The target is UPF0250 protein ENI98_02505 from a Gammaproteobacteria bacterium, possibly just one domain of it. The binder, a nanobody, meets it at a site made of strands, adjoining loops and a little helix.

Target sequence: MSTENTLFEFPCEFPLKVMGRHAGEFENHVRQIVARHVDEAEILESKSRPSNNGNFLSVTVIIQAQSKQQLDRIYLDLNASNAVLMTL

Starting nanobody: QVQLQESGGGLVQAGGSLRLSCAASGRTSSDFVMGWFRQAPGKEREFVTAILWDEDVLNYADSVKGRFTISRDNAKNTAYLQMNSLKPEDTAVYYCAGKDLNSGNGYGSFAYWGQGTQVTVSS

In silico complex, binder last:
Amino acid sequence: MSTENTLFEFPCEFPLKVMGRHAGEFENHVRQIVARHVDEAEILESKSRPSNNGNFLSVTVIIQAQSKQQLDRIYLDLNASNAVLMTL
Amino acid sequence: QVQLQESGGGLVQAGGSLRLSCAASGRTSSDFVMGWFRQAPGKEREFVTAILWDEDVLNYADSVKGRFTISRDNAKNTAYLQMNSLKPEDTAVYYCAGKDLNSGNGYGSFAYWGQGTQVTVSS
Repeated sequence: MSTENTLFEFPCEFPLKVMGRHAGEFENHVRQIVARHVDEAEILESKSRPSNNGNFLSVTVIIQAQSKQQLDRIYLDLNASNAVLMTL
Repeated sequence: QVQLQESGGGLVQAGGSLRLSCAASGRTSSDFVMGWFRQAPGKEREFVTAILWDEDVLNYADSVKGRFTISRDNAKNTAYLQMNSLKPEDTAVYYCAGKDLNSGNGYGSFAYWGQGTQVTVSS
């Protein structure tokens, strides 16, 4: 789910949360998609956490989001990726 | 197929608590995400929380962190949302949702939805 509220004031810190299978390249894959739309200086934090059974990886990329249109484009590309099982 | 049915909604005073239930008949995969969403009148549906069935809580919306807890009972094939310290702004129809992670791509989101249960928090 890409948005949680109807009242975003931009720019804002926005956590992009994405889940995929735990493959060694999944976090980098997510970062590469995000980097198509966000300057490196505005990618504030990137972290991942494997599921308890180790089968899935949750990746969080916190960005300084500039607009709703920017977020929509990011989510469009994330949802188009076969490696991305879910956006949260 | 998976069918989701919510229960436990009602009227409660601010500061009170409710526990919502979501019975998930037909779910057999442990790679299943259960979530809760809510929709207040005139507003878009918003994410509340989600749990990967046999593992961890995946996320909580900032507006509910520290007050709401998602859990599940495997024997009853049921997910729960414990809602504490309720506020009038928590008033909404609450929807249970589900996704089988083995069923496809990441396009879209939750594939299974319940009919919703009304929660009303009076001031």

Numbering runs sequentially along each chain, with no antibody scheme. The target's strands present hydrophobic Met19, Phe56, Leu85 and Met86 alongside basic Lys17, Arg21 and Arg49. Its Ser51, Asn52 and Asn53 form a polar loop, and Leu88 ends the chain.

All structures and outcomes here are computed, not measured, and reflect how a structure prediction model rates each interface. Each candidate is built on and compared with the parent, the best design so far. Edits are always in the nanobody's binding loops, CDR1 to CDR3.

## Candidate 1: Asn59Trp

Asn59, in CDR2, rests against the target's Lys17. With tryptophan there, the candidate comes out far ahead in the prediction and becomes the parent. Trp59 spreads over the target's Lys17, Val18, Met19, Met86, Thr87 and Leu88 and hydrogen bonds to its Ser58. The large ring probably covers hydrophobic surface that asparagine cannot reach. The nanobody also resettles, and its Asp31 gains a salt bridge to target Arg21.

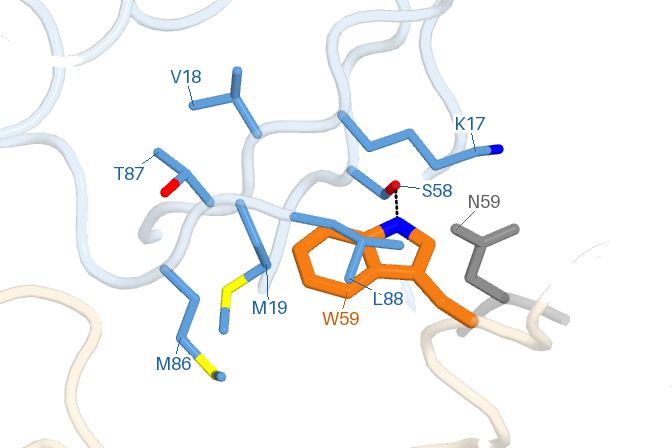
Asn59Trp beside target Met19, Ser58 and Met86, with the old side chain gray, the new one orange and target residues blue. Throughout, dashed lines are the polar contacts of just the one model drawn; the text follows the consensus of the predictions, so the two can differ.

## Candidate 2: Val57Thr

Val57, in CDR2, makes a backbone hydrogen bond to target Arg49. Threonine is inferior by the score, so valine stays. Thr57 only grazes the target's Arg49, Ser51 and Asn52, and nanobody Asp31 loses its salt bridge. Although the side chains are similar in shape, the added hydroxyl may change how the backbone sits.

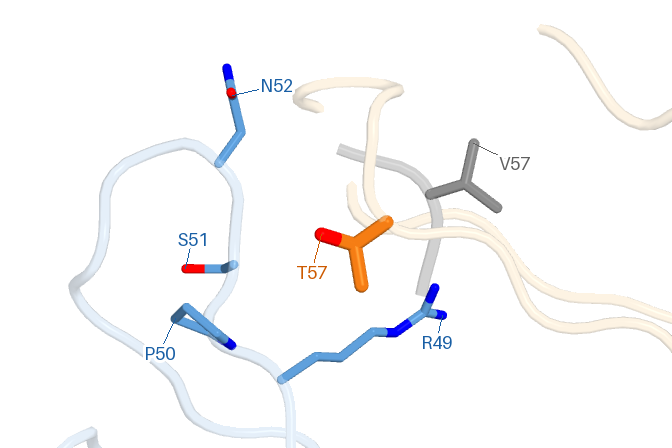
Val57Thr near target Arg49, Ser51 and Asn52.

## Candidate 3: Glu55Ile and Gly108Ala

Glu55, in CDR2, hydrogen bonds along the target's Ser51 to Asn55 stretch, while Gly108, in CDR3, skims its Leu85 and Met86. The pair is predicted to be strongly deleterious. Ala108 now leans on target Met86, but Ile55 keeps only a backbone bond to target Asn52. Losing polar contacts is a plausible cause, though the edits cannot be separated.

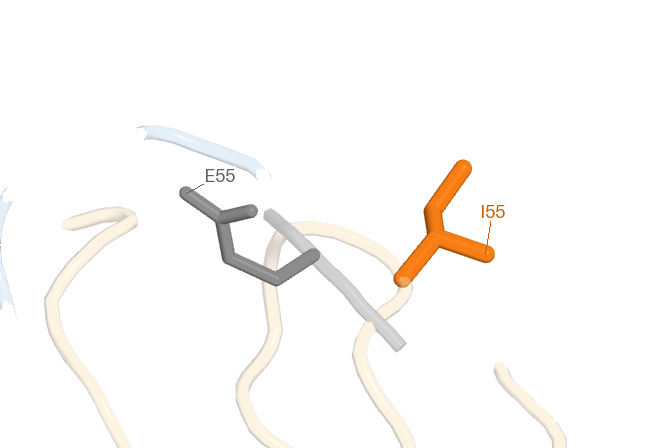
Glu55Ile, with the old binder laid onto the new pose and no target residue close enough to draw.

## Candidate 4: Asp56Asn and Leu101Met

Asp56, in CDR2, forms a salt bridge with target Arg49. Leu101, in CDR3, lies against the target's Met19, Phe56 and Leu85. This candidate falls far behind in the prediction. Neutral Asn56 loses the bridge and merely brushes target Asn52, while Met101 keeps leucine's partners and adds target Met86. The nanobody moves, and either edit could be responsible.

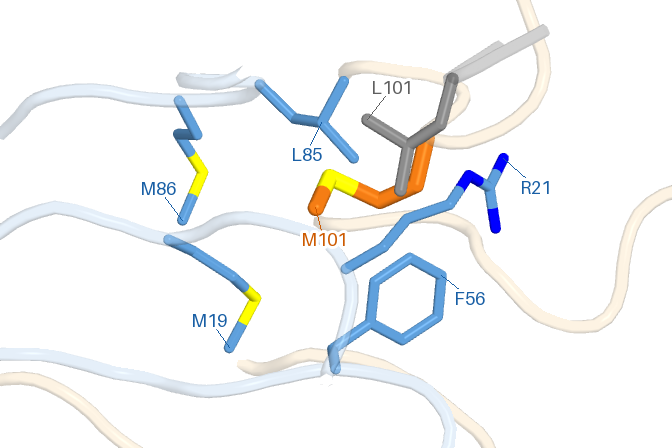
Leu101Met among target Met19, Phe56, Leu85 and Met86.

## Candidate 5: Asp54Pro and Leu101Trp

Asp54, in CDR2, bonds through its backbone to target Asn53, and Leu101 occupies the hydrophobic patch around target Met19. These edits are expected to hurt badly. The complex is too uncertain for contacts to be read. Proline might distort CDR2, or tryptophan might overfill the patch.

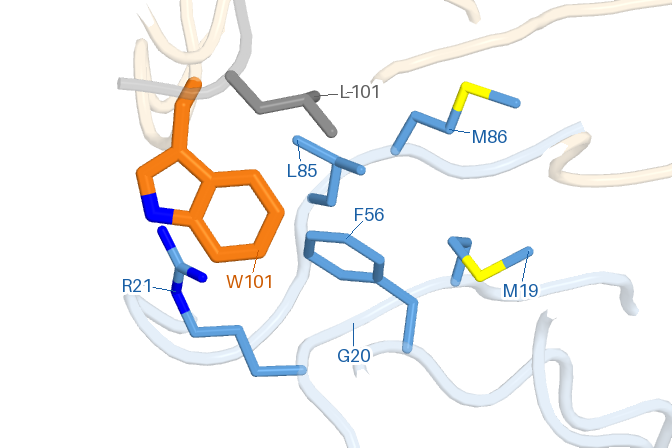
Leu101Trp with target Met19, Arg21, Phe56 and Leu85.

## Candidate 6: Asp56Thr and Tyr107Pro

Asp56 pairs with target Arg49, while Tyr107, in CDR3, only brushes the target's Asn79, Val84 and Leu85. The result is superior by the score, and both edits pass into the new parent. Thr56 trades the salt bridge for hydrogen bonds to target Asn52 and contact with target Ser51, and nanobody Asp54 gains bonds to the same loop. Pro107 settles against tyrosine's former neighbors and target Met86. A closer fit in either loop could explain the gain.

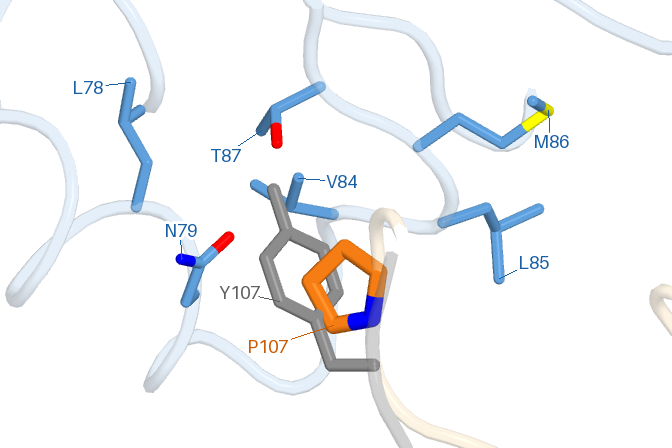
Tyr107Pro beside target Asn79, Val84, Leu85 and Met86.

## Candidate 7: Glu55His and Thr56Gln

In this parent Glu55 hardly reaches target Asn52, whereas Thr56 hydrogen bonds to it. The prediction puts the candidate far behind. His55 is just as peripheral, and Gln56 lies along the target's Arg49, Ser51 and Asn52 without threonine's bonds. Glutamine may be too long to place its polar group here, although histidine could share the blame.

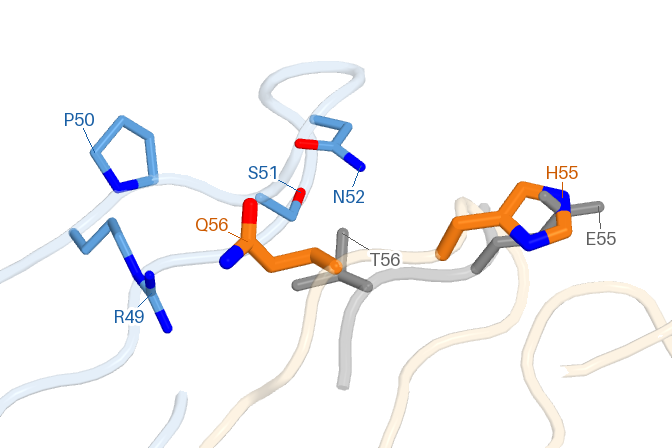
Thr56Gln and Glu55His near target Arg49, Ser51 and Asn52.

## Candidate 8: Asp54Gly

Asp54 now hydrogen bonds to target Ser51 and to the backbone of target Asn52 and Asn53. Removing its side chain is predicted to be deleterious. Gly54 makes no lasting contact, and nanobody Thr56 loses part of its hold, even as Glu55 picks up bonds to the loop. This lone edit suggests that aspartate helps organize CDR2 against the target.

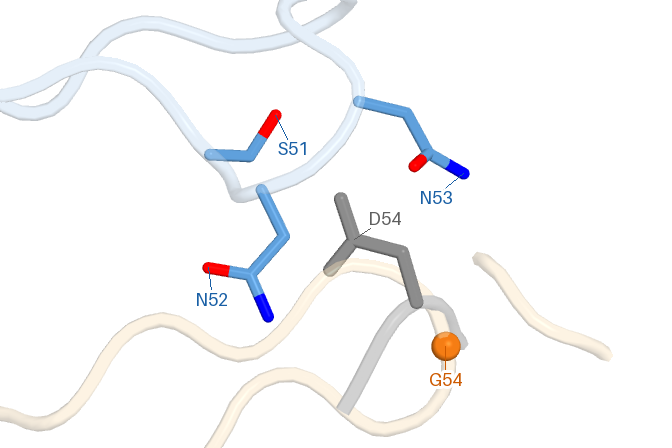
Asp54Gly at target Ser51, Asn52 and Asn53.

## Candidate 9: Thr56Asp and Trp59Asn

Both edits restore starting residues. Thr56 holds target Asn52, and Trp59 covers the strand surface around target Met19 and Met86. By the score, the reversal is greatly inferior. Asp56 regains its salt bridge to target Arg49, but Asn59 reaches only the target's Lys17 and Leu88. The bridge apparently cannot make up for the lost coverage, consistent with candidate 1.

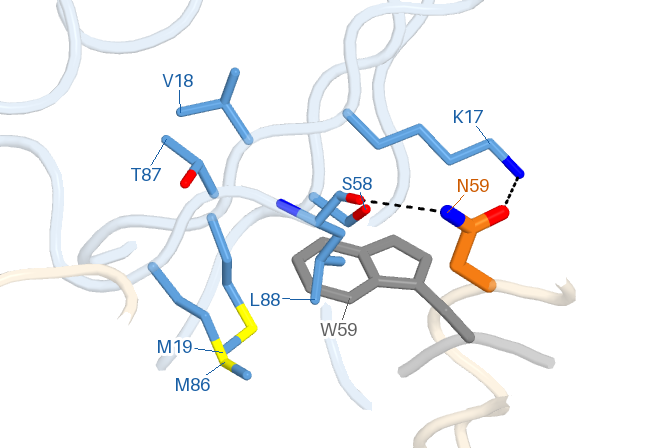
Trp59Asn with target Lys17, Met19, Met86 and Leu88.

## Candidate 10: Asp31Ile and Pro107Trp

Asp31, in CDR1, pairs with target Arg21, and Pro107 nestles against the target's Asn79 and Val84 to Met86. The combination is expected to hurt. Ile31 leaves the interface, Trp107 meets target Met1 instead, and the nanobody is repositioned, with its Asn102 losing a hydrogen bond to target Arg21. The missing charge, the added bulk or both may be at fault.

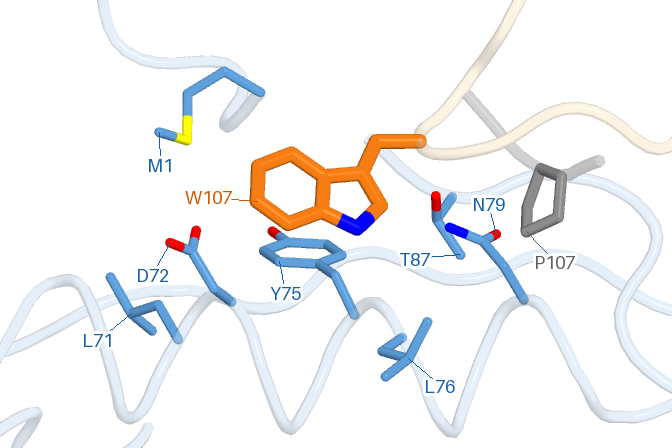
Pro107Trp near target Met1, Tyr75 and Asn79, with the old binder laid onto the new pose.

## Candidate 11: Pro107Glu

Pro107, touching the target's Asn79, Val84, Leu85 and Met86, now changes alone. Glutamate is predicted to be neutral, and the parent keeps proline. Glu107 retains only a glancing contact with target Leu85. Proline's packing therefore seems dispensable, a reminder that a visible contact need not contribute much.

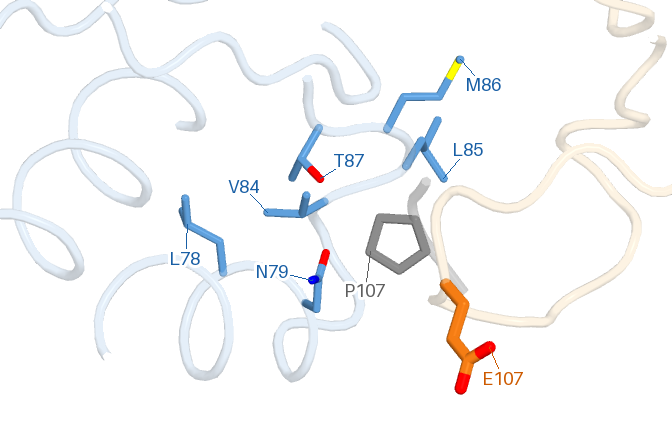
Pro107Glu beside target Asn79, Val84, Leu85 and Met86.

## Candidate 12: Asp54Glu and Leu101Ile

Asp54 grips the target's polar loop, and Leu101 touches its Met19, Phe56, Leu85 and Met86. These chemically conservative edits come out far behind in the prediction. The longer Glu54 still bonds to target Ser51 and Asn53 but lets go of Asn52, while Ile101, branched nearer the backbone, loses target Met86. Exact shape may matter at either position.

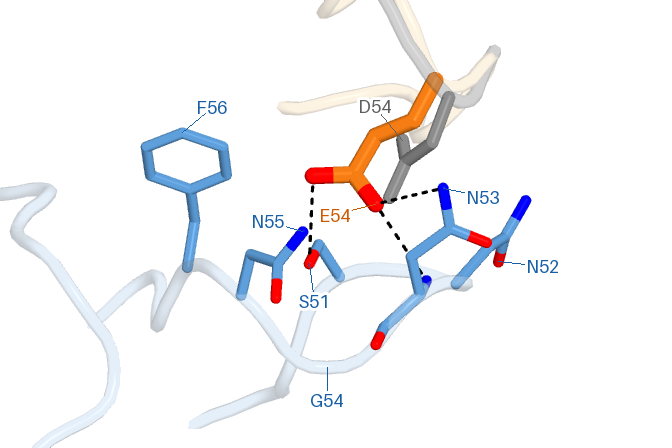
Asp54Glu along target Ser51, Asn52 and Asn53.

## Candidate 13: Trp53Ser and Gly106Asn

Neither Trp53, in CDR2, nor Gly106, in CDR3, keeps in contact with the target. The candidate comes out ahead in the prediction and becomes the parent, with both edits. Ser53 remains out of contact, and Asn106 just grazes target Asn79. The contacts do not explain the gain; an effect on loop shape is possible.

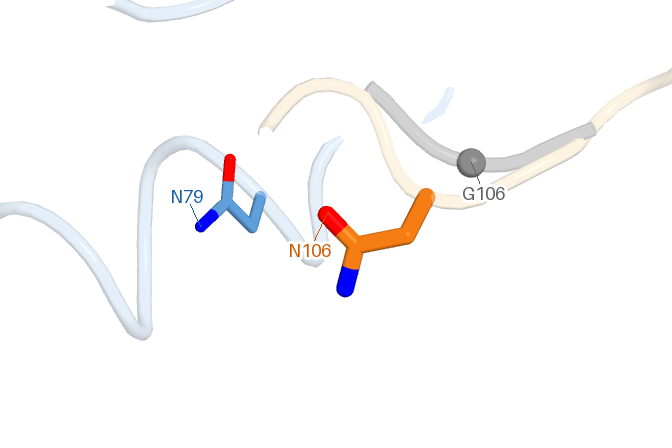
Gly106Asn near target Asn79.

## Candidate 14: Thr56Ile and Asn102Phe

Thr56 hydrogen bonds to target Asn52, and Asn102, in CDR3, to target Arg21. Making both hydrophobic is predicted to be highly deleterious. No reliable arrangement of the complex emerges. Neither new side chain can form those bonds, a likely reason, though their separate costs are unknown.

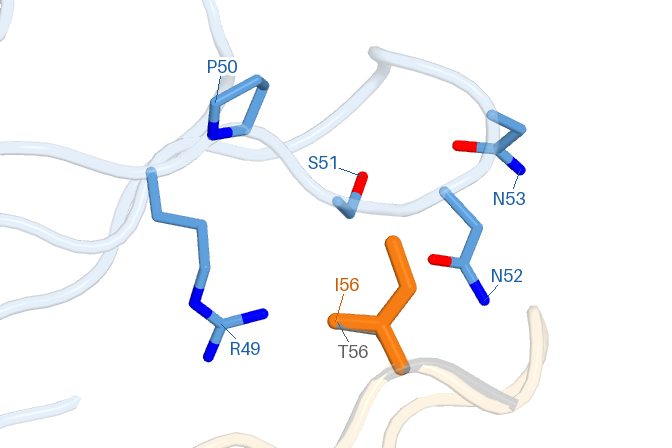
Thr56Ile near target Ser51 and Asn52, with the variant laid onto the earlier design's pose.

## Candidate 15: Leu101His

Leu101 sits among the target's Met19, Phe56, Leu85 and Met86. Histidine there is expected to hurt severely, and the nanobody can no longer be placed with confidence. A polar ring probably suits this greasy patch poorly. Since methionine, tryptophan and isoleucine also appeared in losing pairs, leucine's shape may count as well as its hydrophobicity.

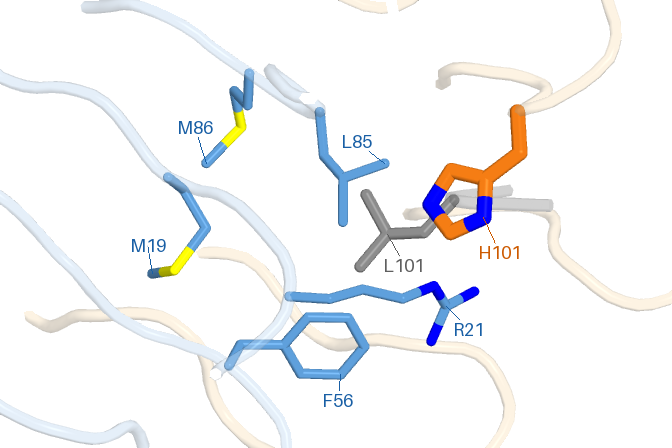
Leu101His among target Met19, Phe56, Leu85 and Met86.

## Candidate 16: Leu52Ile and Pro107Leu

Leu52, in CDR2, touches target Phe56. Pro107, in this parent, adds a backbone hydrogen bond with target Thr87 to its packing. The pair is inferior by the score. Ile52 keeps its contact, while Leu107 only skims target Asn79. That loss could matter, but glutamate shed similar packing at no predicted cost in an earlier parent, so the cause stays open.

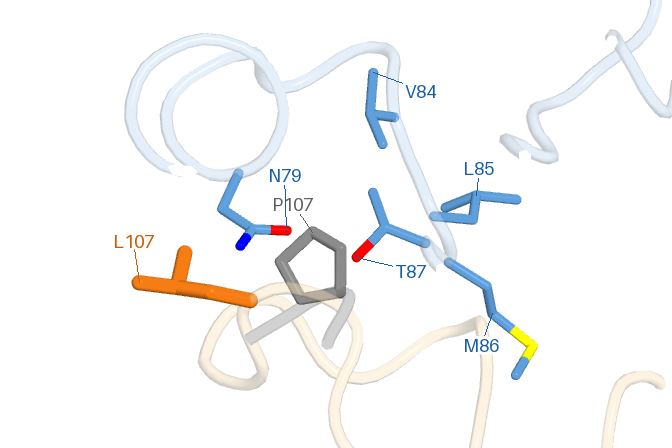
Pro107Leu beside target Asn79, Val84 and Thr87.

## Candidate 17: Thr56Asp and Trp59Asn

The double reversal returns on the newer parent, where Thr56 still bonds to target Asn52 and Trp59 still covers the strands. Again it lands far behind in the prediction. The nanobody shifts, Asp56 bonds to the target's Ser51 to Asn53 loop, and Asn59 bonds to target Arg49. These polar contacts seem a poor substitute for tryptophan's broad packing.

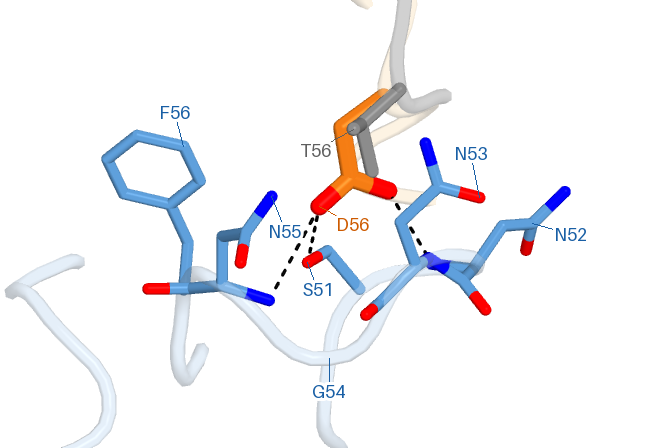
Thr56Asp near target Ser51, Asn52 and Asn53, with the old binder laid onto the new pose.

## Candidate 18: Asp31Leu and Glu55Gln

Asp31 pairs with target Arg21 and touches target Phe56, while Glu55 lies at the fringe of target Asn52. The edits are expected to hurt. Leu31 drops out of contact, Gln55 stays marginal, and nanobody Leu101 slips off target Met19 and Met86. The resemblance to candidate 10 points toward the lost salt bridge, without isolating it.

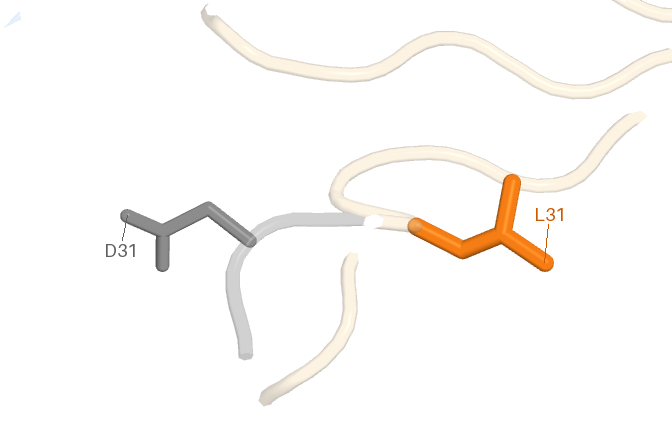
Asp31Leu, with the old binder laid onto the new pose and no target residue close enough to draw.

## Candidate 19: Trp59Met

Trp59 spans the target's Lys17 to Met19 and Met86 to Leu88 and bonds to its Ser58. Methionine is predicted to be deleterious. Met59 touches only target Lys17 and Leu88, and neighboring Leu58 loses its contacts with target Met19 and Arg49. Hydrophobicity alone seems insufficient without the broad ring and its hydrogen bond donor.

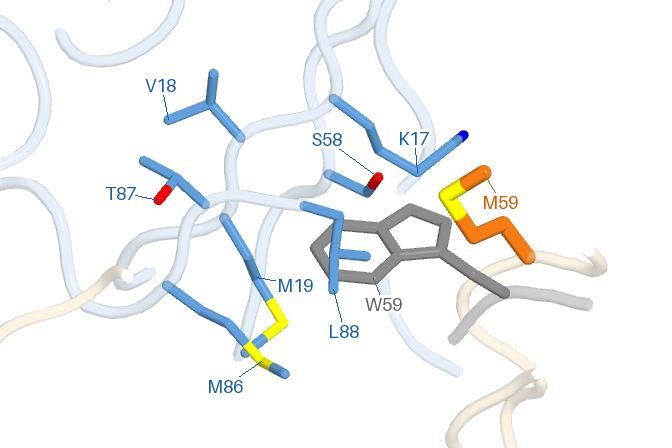
Trp59Met with target Lys17, Met19, Ser58 and Leu88.

## What the target wants

The best design is candidate 13, carrying Trp53Ser, Asp56Thr, Asn59Trp, Gly106Asn and Tyr107Pro. Its interface is confidently predicted, and it is far superior to the start by the score.

Final nanobody: QVQLQESGGGLVQAGGSLRLSCAASGRTSSDFVMGWFRQAPGKEREFVTAILSDETVLWYADSVKGRFTISRDNAKNTAYLQMNSLKPEDTAVYYCAGKDLNSGNNPGSFAYWGQGTQVTVSS

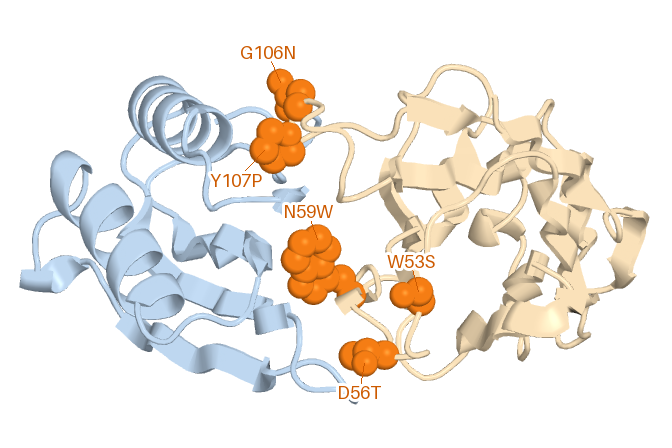
The whole final complex, target pale blue and binder pale orange, with side chains that differ from the start as orange spheres.

The predictions favor two hydrophobic anchors on the nanobody, each supported by single edits: tryptophan at 59, across the target's Met19, Met86 and Leu88, and leucine at 101, against its Met19, Phe56 and Leu85.

Around these, they favor short polar side chains. Nanobody Asp54 and Thr56 hydrogen bond to the target's Ser51 to Asn53 loop, while Asp31 and Asn102 engage its Arg21. Of these, only Asp54 is tested alone. Valine is preferred to threonine at nanobody position 57, and position 107 accepts proline or glutamate. Ser53 and Asn106 help as a pair, for unclear reasons.

The predictions argue against shrinking Trp59, putting a polar ring at 101 or stripping the side chain from 54. With less certainty, they also disfavor longer side chains at 54 and 56, and hydrophobic replacements for the residues facing the target's polar loop and Arg21.